# Substitutions in a nanobody against a bacterial MIT domain-containing protein

The target was an MIT domain-containing protein from Bacteria: MYKLKLHKNLESAKWQKFSMKQRELMIANELNRAKNWIEKNDLQEVNNCYERALELLDLTVEITKSGNRLREYLRLREMMGKLYIEKKGRPKLNNQVFNCICTMS

The starting nanobody, numbered sequentially along its chain, was: QVQLVETGGGLVQPGGSLRLSCTASGFTFDDYSDYWVRQAPGKGLEWLSEISVKDGSTSYADSVKGRFTISRDNAKNTLYLQMNSLQPDDTAVYFCAKEVYDSDGGYPYIAYWGQGTQVTVSS

All structures and effects on binding were computed predictions, not measurements.

Design 1. The substitution P108->Y, in the binder's CDR3 loop, gave a poorer predicted binder than the start. Proline had grazed target H7, while tyrosine only brushed target M26, E30, R33 and R52. Next door, binder Y107 lost its backbone hydrogen bond to target L6 and its packing against R52. The larger ring may have unsettled the loop while gaining little itself. The starting sequence remained the working design.

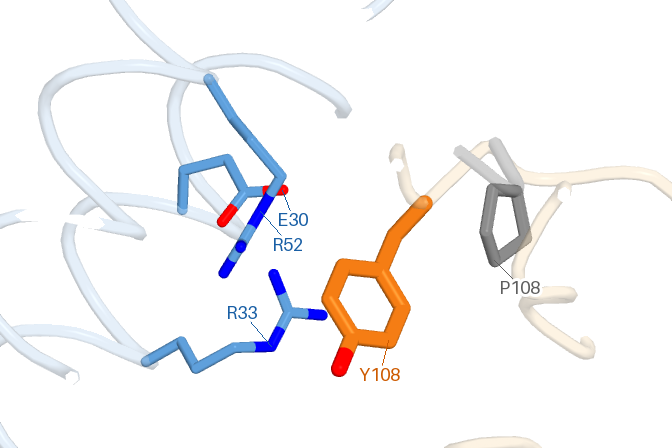
P108->Y is shown near target E30, R33 and R52, with the old side chain gray, the new one orange and target residues blue. These views use one predicted model apiece and draw its polar contacts as dashes; the text follows the consensus of the predictions, so the two can differ.

Design 2. With S59->D in CDR2 and G105->E in CDR3, the nanobody was far less likely to bind, by the model. The serine had lightly touched target N32 and N36, and the glycine K8. The variant could not be placed reliably on the target, so the effects of the added negative charges could not be traced or separated. Neither was kept.

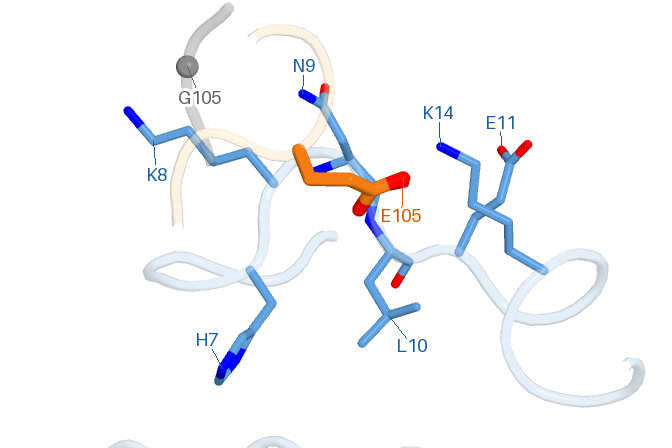
G105->E is laid onto the earlier pose, beside target H7 through E11 and K14.

Design 3. Combining E50->R in CDR2 with E99->W in CDR3 made the modelled interaction much weaker. Both glutamates had formed salt bridges with target R33. No dependable pose emerged, but one partner of that arginine had become a like charge and the other a bulky neutral ring, a plausible reason for the loss. The pair was dropped.

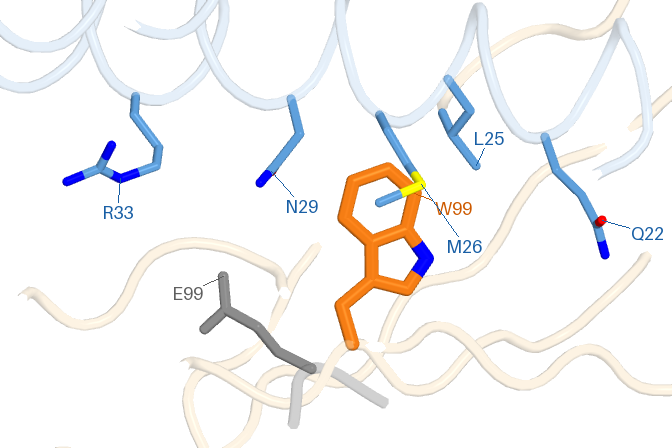
E99->W appears with target Q22, L25, M26, N29 and R33.

Design 4. On its own, G105->Y in CDR3 produced a poorer predicted binder. Where glycine had skimmed target K8, tyrosine lay against target K14 and F18. However, binder Y107 lost its backbone hydrogen bond to target L6, binder Y109 left target L10, and binder K65 came near the like-charged target K35. These costs seemed to outweigh the new packing, and the working design stayed unchanged.

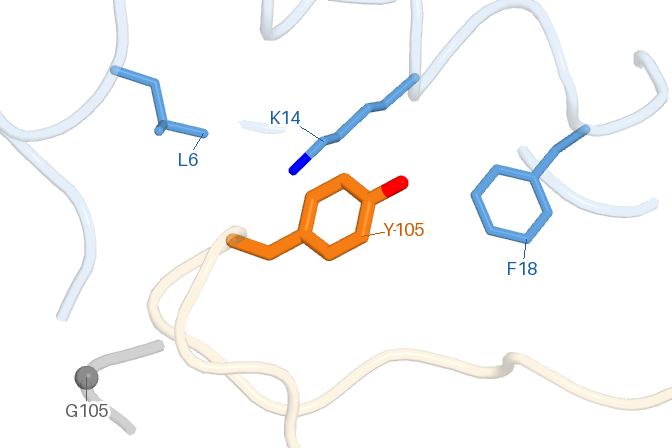
G105->Y is shown with target L6, K14 and F18, the old binder laid onto the new pose.

Design 5. S33->D in CDR1 and D102->Y in CDR3 left the nanobody less likely to bind, by the model. The serine had made glancing contact with target R33, and the original aspartate had formed a salt bridge with target K14. Tyrosine could not supply that charge, and the uncertain pose left open whether the new aspartate reached the arginine. Both were discarded.

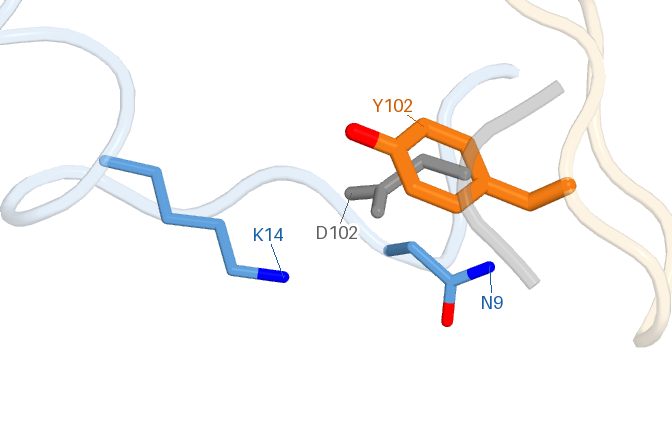
D102->Y is drawn with target N9 and K14.

Design 6. The modelled interaction got weaker with A111->V in CDR3. Alanine had only just reached target F18. Valine's branched side chain might have been harder to accommodate, but without a reliable pose the contacts offered no explanation. Alanine stayed.

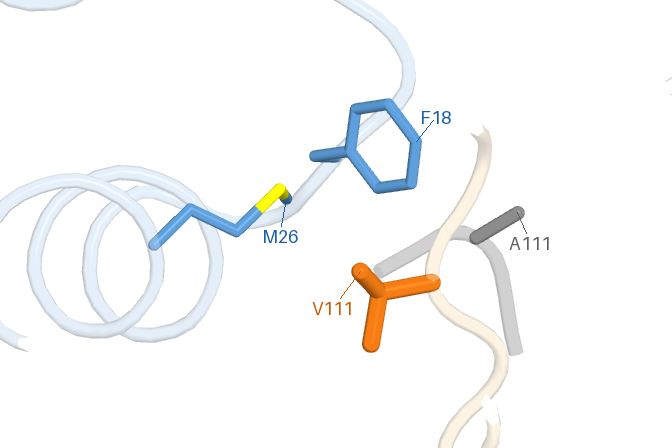
A111->V is overlaid on the earlier pose near target F18 and M26.

Design 7. The adjacent CDR3 substitutions D104->Y, G105->Q and G106->Y yielded a far poorer predicted binder. The original stretch had rested lightly along the target loop at L6, K8 and N9, whereas the variant had no convincing placement. Enlarging all three residues at once may have altered CDR3's shape, though none could be blamed individually. None was retained.

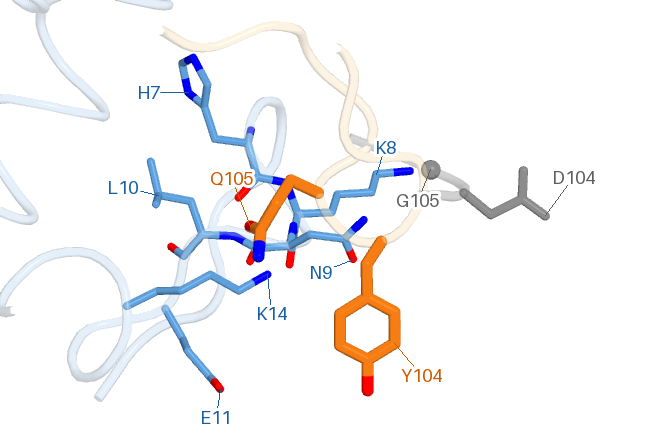
G105->Q and D104->Y are laid onto the earlier pose beside target H7 through E11 and K14.

Design 8. Further along CDR3, Y109->S, I110->L and A111->T together weakened the modelled interaction. The tyrosine had packed against target L10, F18 and M26, the isoleucine against M26, and the alanine had grazed F18. The new pose was uncertain. Reduced coverage of this hydrophobic patch was a reasonable suspect, and the set was left behind.

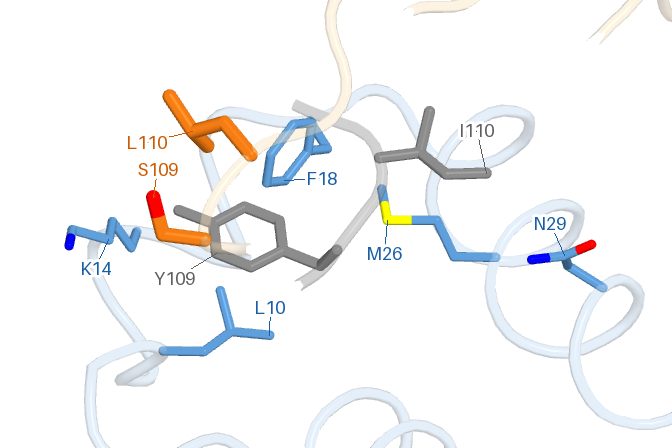
Y109->S and I110->L are overlaid on the earlier pose with target L10, K14, F18, M26 and N29.

Design 9. E99->L, S103->Y and G106->D, all in CDR3, made a better predicted binder. Leucine replaced the salt bridge to target R33 with packing, which arginine's long side chain allows. Position 103 had no steady contact before or after, and the new aspartate only skimmed target H7 and K8. The pose shifted: binder Q39 gained a hydrogen bond to target K21, and binder L45 and W47 settled against target C102 and A28, respectively, while binder Y35 lost its hydrogen bond to target R33. The benefit may have come from this reseating of the framework. All three substitutions entered the working design.

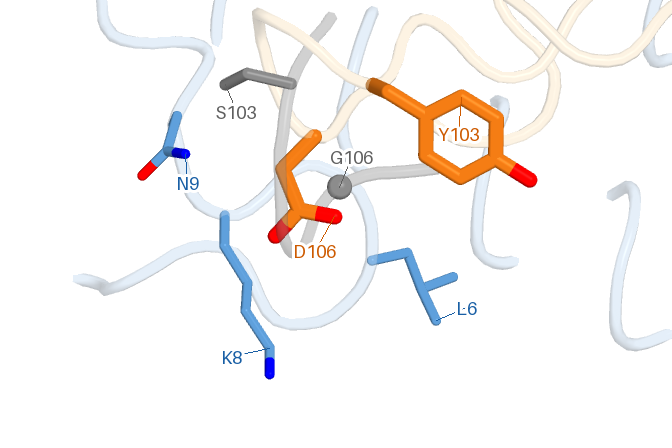
G106->D and S103->Y are shown with target L6, K8 and N9.

Design 10. After I110->A in CDR3, the nanobody was much less likely to bind, by the model. Isoleucine had rested on target M26, and the alanine variant found no trustworthy pose. As a lone substitution, it suggested that this position needed more nonpolar surface than a methyl group offered. Isoleucine was retained.

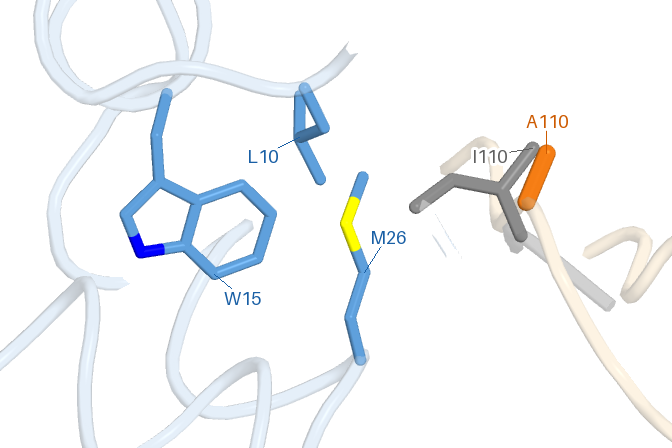
I110->A is laid onto the earlier pose near target L10, W15 and M26.

Design 11. Y35->R in CDR1, with D106->M and Y109->F in CDR3, greatly weakened the modelled interaction. In the working design, binder Y35 lay against target N29, binder D106 brushed target H7 and K8, and binder Y109 now leaned on target R33 and R52. Added positive charge near those arginines may have been unfavorable, but the variant's placement was too uncertain to tell. The set was dropped.

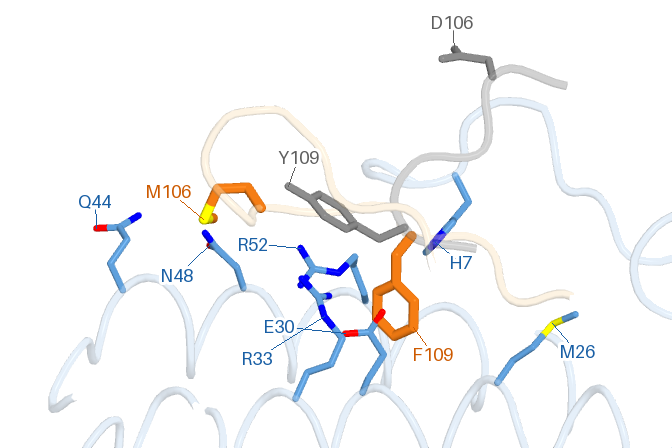
Y109->F and D106->M are overlaid on the earlier pose, with target residues including H7, M26, E30, R33 and R52.

Design 12. The CDR3 substitution Y109->P gave a much poorer predicted binder. Tyrosine's packing against target R33 and R52 gave way to a proline contact with target L56, and the nanobody shifted. Binder D55 gained a salt bridge to target K40, but binder Q39 lost its hydrogen bond to target K21, and binder L45 lost its backbone hydrogen bond and packing with target C102. The new contacts apparently did not compensate, and tyrosine stayed.

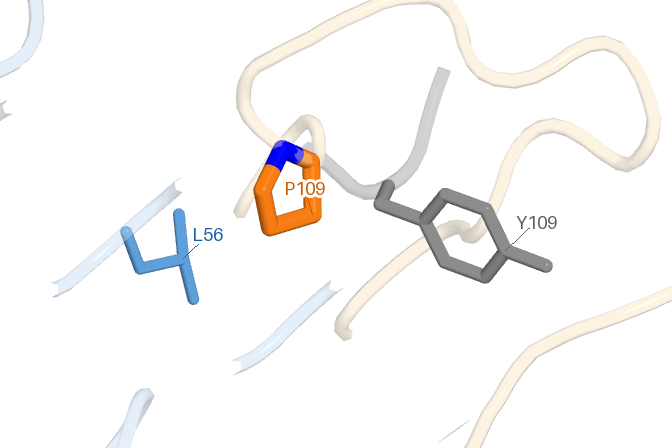
Y109->P appears beside target L56, with the old binder laid onto the new pose.

Design 13. Carrying Y35->K in CDR1 plus G105->K and Y109->F in CDR3, the nanobody was far less likely to bind, by the model. The tyrosines had packed against target N29, R33 and R52, and the glycine had grazed N9. No reliable pose was found. As in design 11, added positive charge came together with loss of the hydroxyl at binder position 109, so their effects remained entangled. Nothing was carried forward.

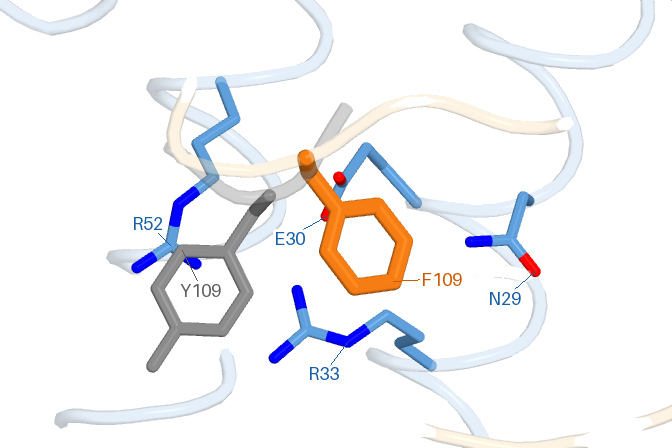
Y109->F is drawn with target N29, E30, R33 and R52.

Design 14. L99->V, Y109->V and A111->V in CDR3 made the modelled interaction far weaker. Leucine had lain against target R33, tyrosine against R33 and R52, and alanine lightly against M26 and N29. Valine lacks the reach of leucine or tyrosine and is bulkier than alanine, so a poor fit was plausible, although no dependable pose showed it. The working design was unchanged.

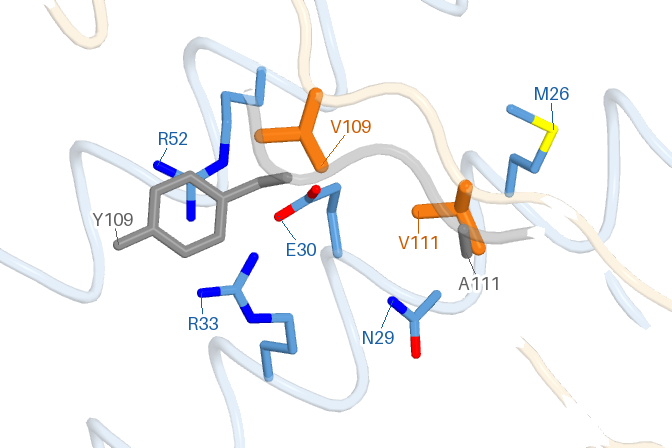
Y109->V and A111->V are shown with target M26, N29, E30, R33 and R52.

Design 15. Pairing S52->Q in CDR2 with G105->Y in CDR3 made the nanobody more likely to bind, by the model. Neither residue at position 52 held a steady contact. Glycine had just reached target N9, whereas tyrosine packed against target L10 and K14, and binder Y107 gained contact with target L56. The same tyrosine had been unfavorable in design 4, so its value may have depended on the altered loop and pose, or the glutamine may have contributed indirectly. Both joined the working design.

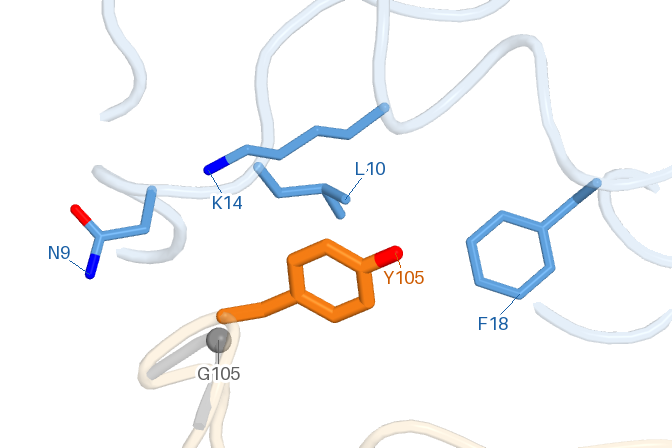
G105->Y appears with target N9, L10, K14 and F18.

Design 16. With Y32->I in CDR1 and L99->H and I110->P in CDR3, the modelled interaction got stronger. Position 32 went from no steady contact to brushing target R33. Histidine kept leucine's packing against that arginine and added a hydrogen bond to target E30. Where binder I110 had met target M26, proline nestled among H7, L10, W15, M26 and L56, suggesting that its compact ring suited this largely hydrophobic pocket. The pose moved again, with binder S33 gaining a hydrogen bond to target N29 and binder L45 leaving target C102. No substitution was isolated, and all three passed into the working design.

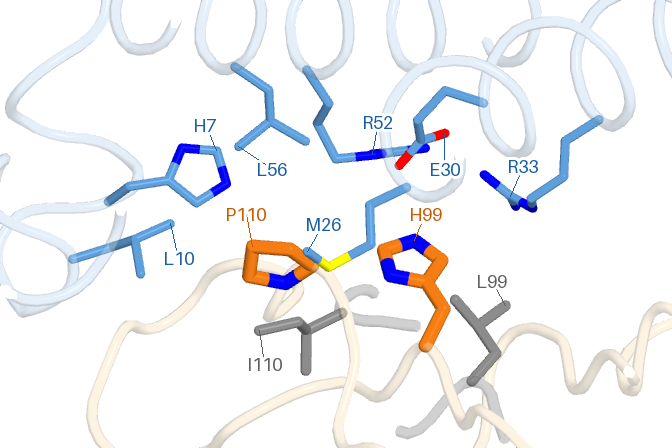
I110->P and L99->H are shown among target H7, L10, M26, E30, R33, R52 and L56.

Design 17. H99->R in CDR3 resulted in a far poorer predicted binder. Histidine had hydrogen-bonded to target E30 while resting against R33, and the variant could not be placed with confidence. Although arginine can pair with glutamate, its length and positive charge probably suited a site near target R33 and R52 badly. Histidine was kept.

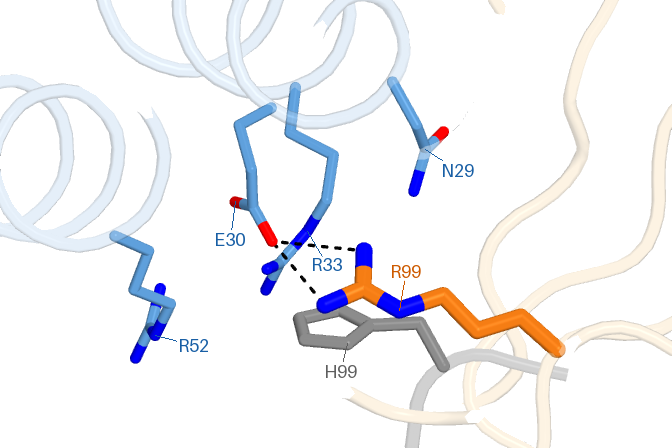
H99->R is drawn with target N29, E30, R33 and R52.

Design 18. The CDR3 pair H99->M and P110->L left the modelled interaction much weaker. Methionine could not reproduce histidine's hydrogen bond to target E30, and leucine lacked the rigid ring that had sat among target H7, L10, W15, M26 and L56. Either could have mattered, and the uncertain pose did not distinguish them. Both were set aside.

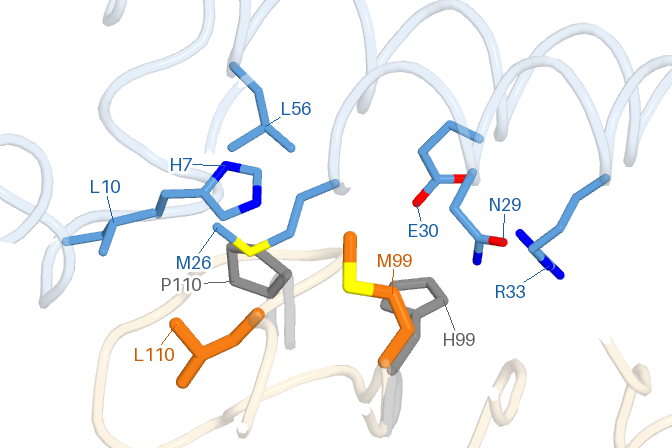
P110->L and H99->M are laid onto the earlier pose, with target residues including H7, L10, M26, E30, R33 and L56.

Design 19. P108->N in CDR3 gave a better predicted binder. Proline had leaned on target R52. Asparagine instead hydrogen-bonded to the backbone of target L6 through both its own backbone and its side chain, and packed against target H7. Binder H99 moved its packing from target R33 to R52. Proline has no backbone NH to donate, but tyrosine has one and had not helped in design 1's earlier setting, so the small polar side chain probably mattered too. Asparagine entered the working design.

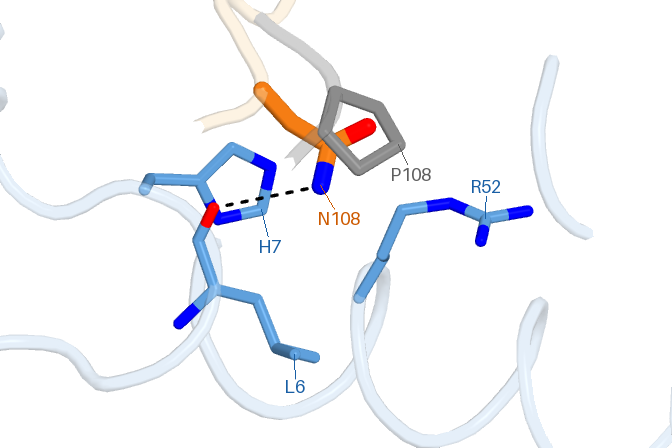
P108->N is shown with target L6, H7 and R52.

Design 19 was the best overall and a far better predicted binder than the start, with a confidently modelled interface. It carried Y32->I, S52->Q, E99->H (by way of leucine), S103->Y, G105->Y, G106->D, P108->N and I110->P.

Its sequence was: QVQLVETGGGLVQPGGSLRLSCTASGFTFDDISDYWVRQAPGKGLEWLSEIQVKDGSTSYADSVKGRFTISRDNAKNTLYLQMNSLQPDDTAVYFCAKHVYDYDYDYNYPAYWGQGTQVTVSS

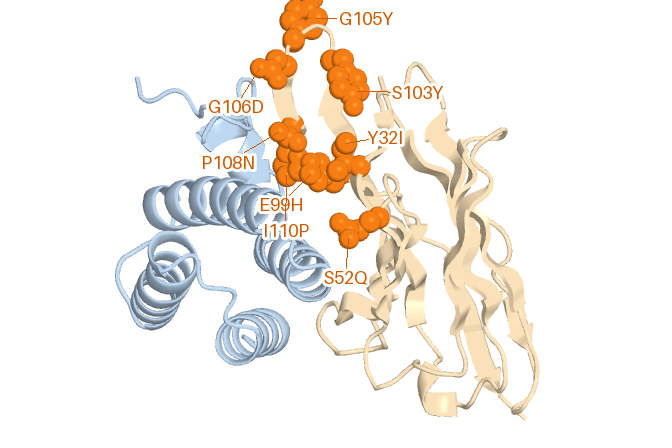
The whole final complex is shown with the target pale blue, the binder pale orange and side chains that differ from the start as orange spheres.

Against this target, the predictions favored a CDR3 that combined compact packing with well-placed polar groups. Binder P110 filled the pocket around target L10, W15, M26 and L56. Binder H99 hydrogen-bonded to target E30 and R33, binder N108 held the backbone of target L6, and the acidic binder D106 formed a salt bridge with target K8. Aromatic rings at binder 107 and 109 covered target K8, N9 and F18.

Along the target's helices, the favored design used hydrophobic framework residues V37, L45, W47 and W113 around target L25 and M26, though these were never varied. Polar binder S33, E50, Q52 and S59 supplied hydrogen bonds across target N29, N32, R33, N36 and W37, while binder K54 and D55 met opposite charges at target E45 and K40.

The predictions disfavored arginine at binder 99, tyrosine at 108, proline at 109, alanine at 110 and valine at 111, each tested alone, as well as combinations that put positive charge at 35 or 50. Every design that replaced binder Y109 was a poorer predicted binder. Added bulk, as at binder 105, was favored only in some settings, so a new contact had to be weighed against what the rest of the interface gave up.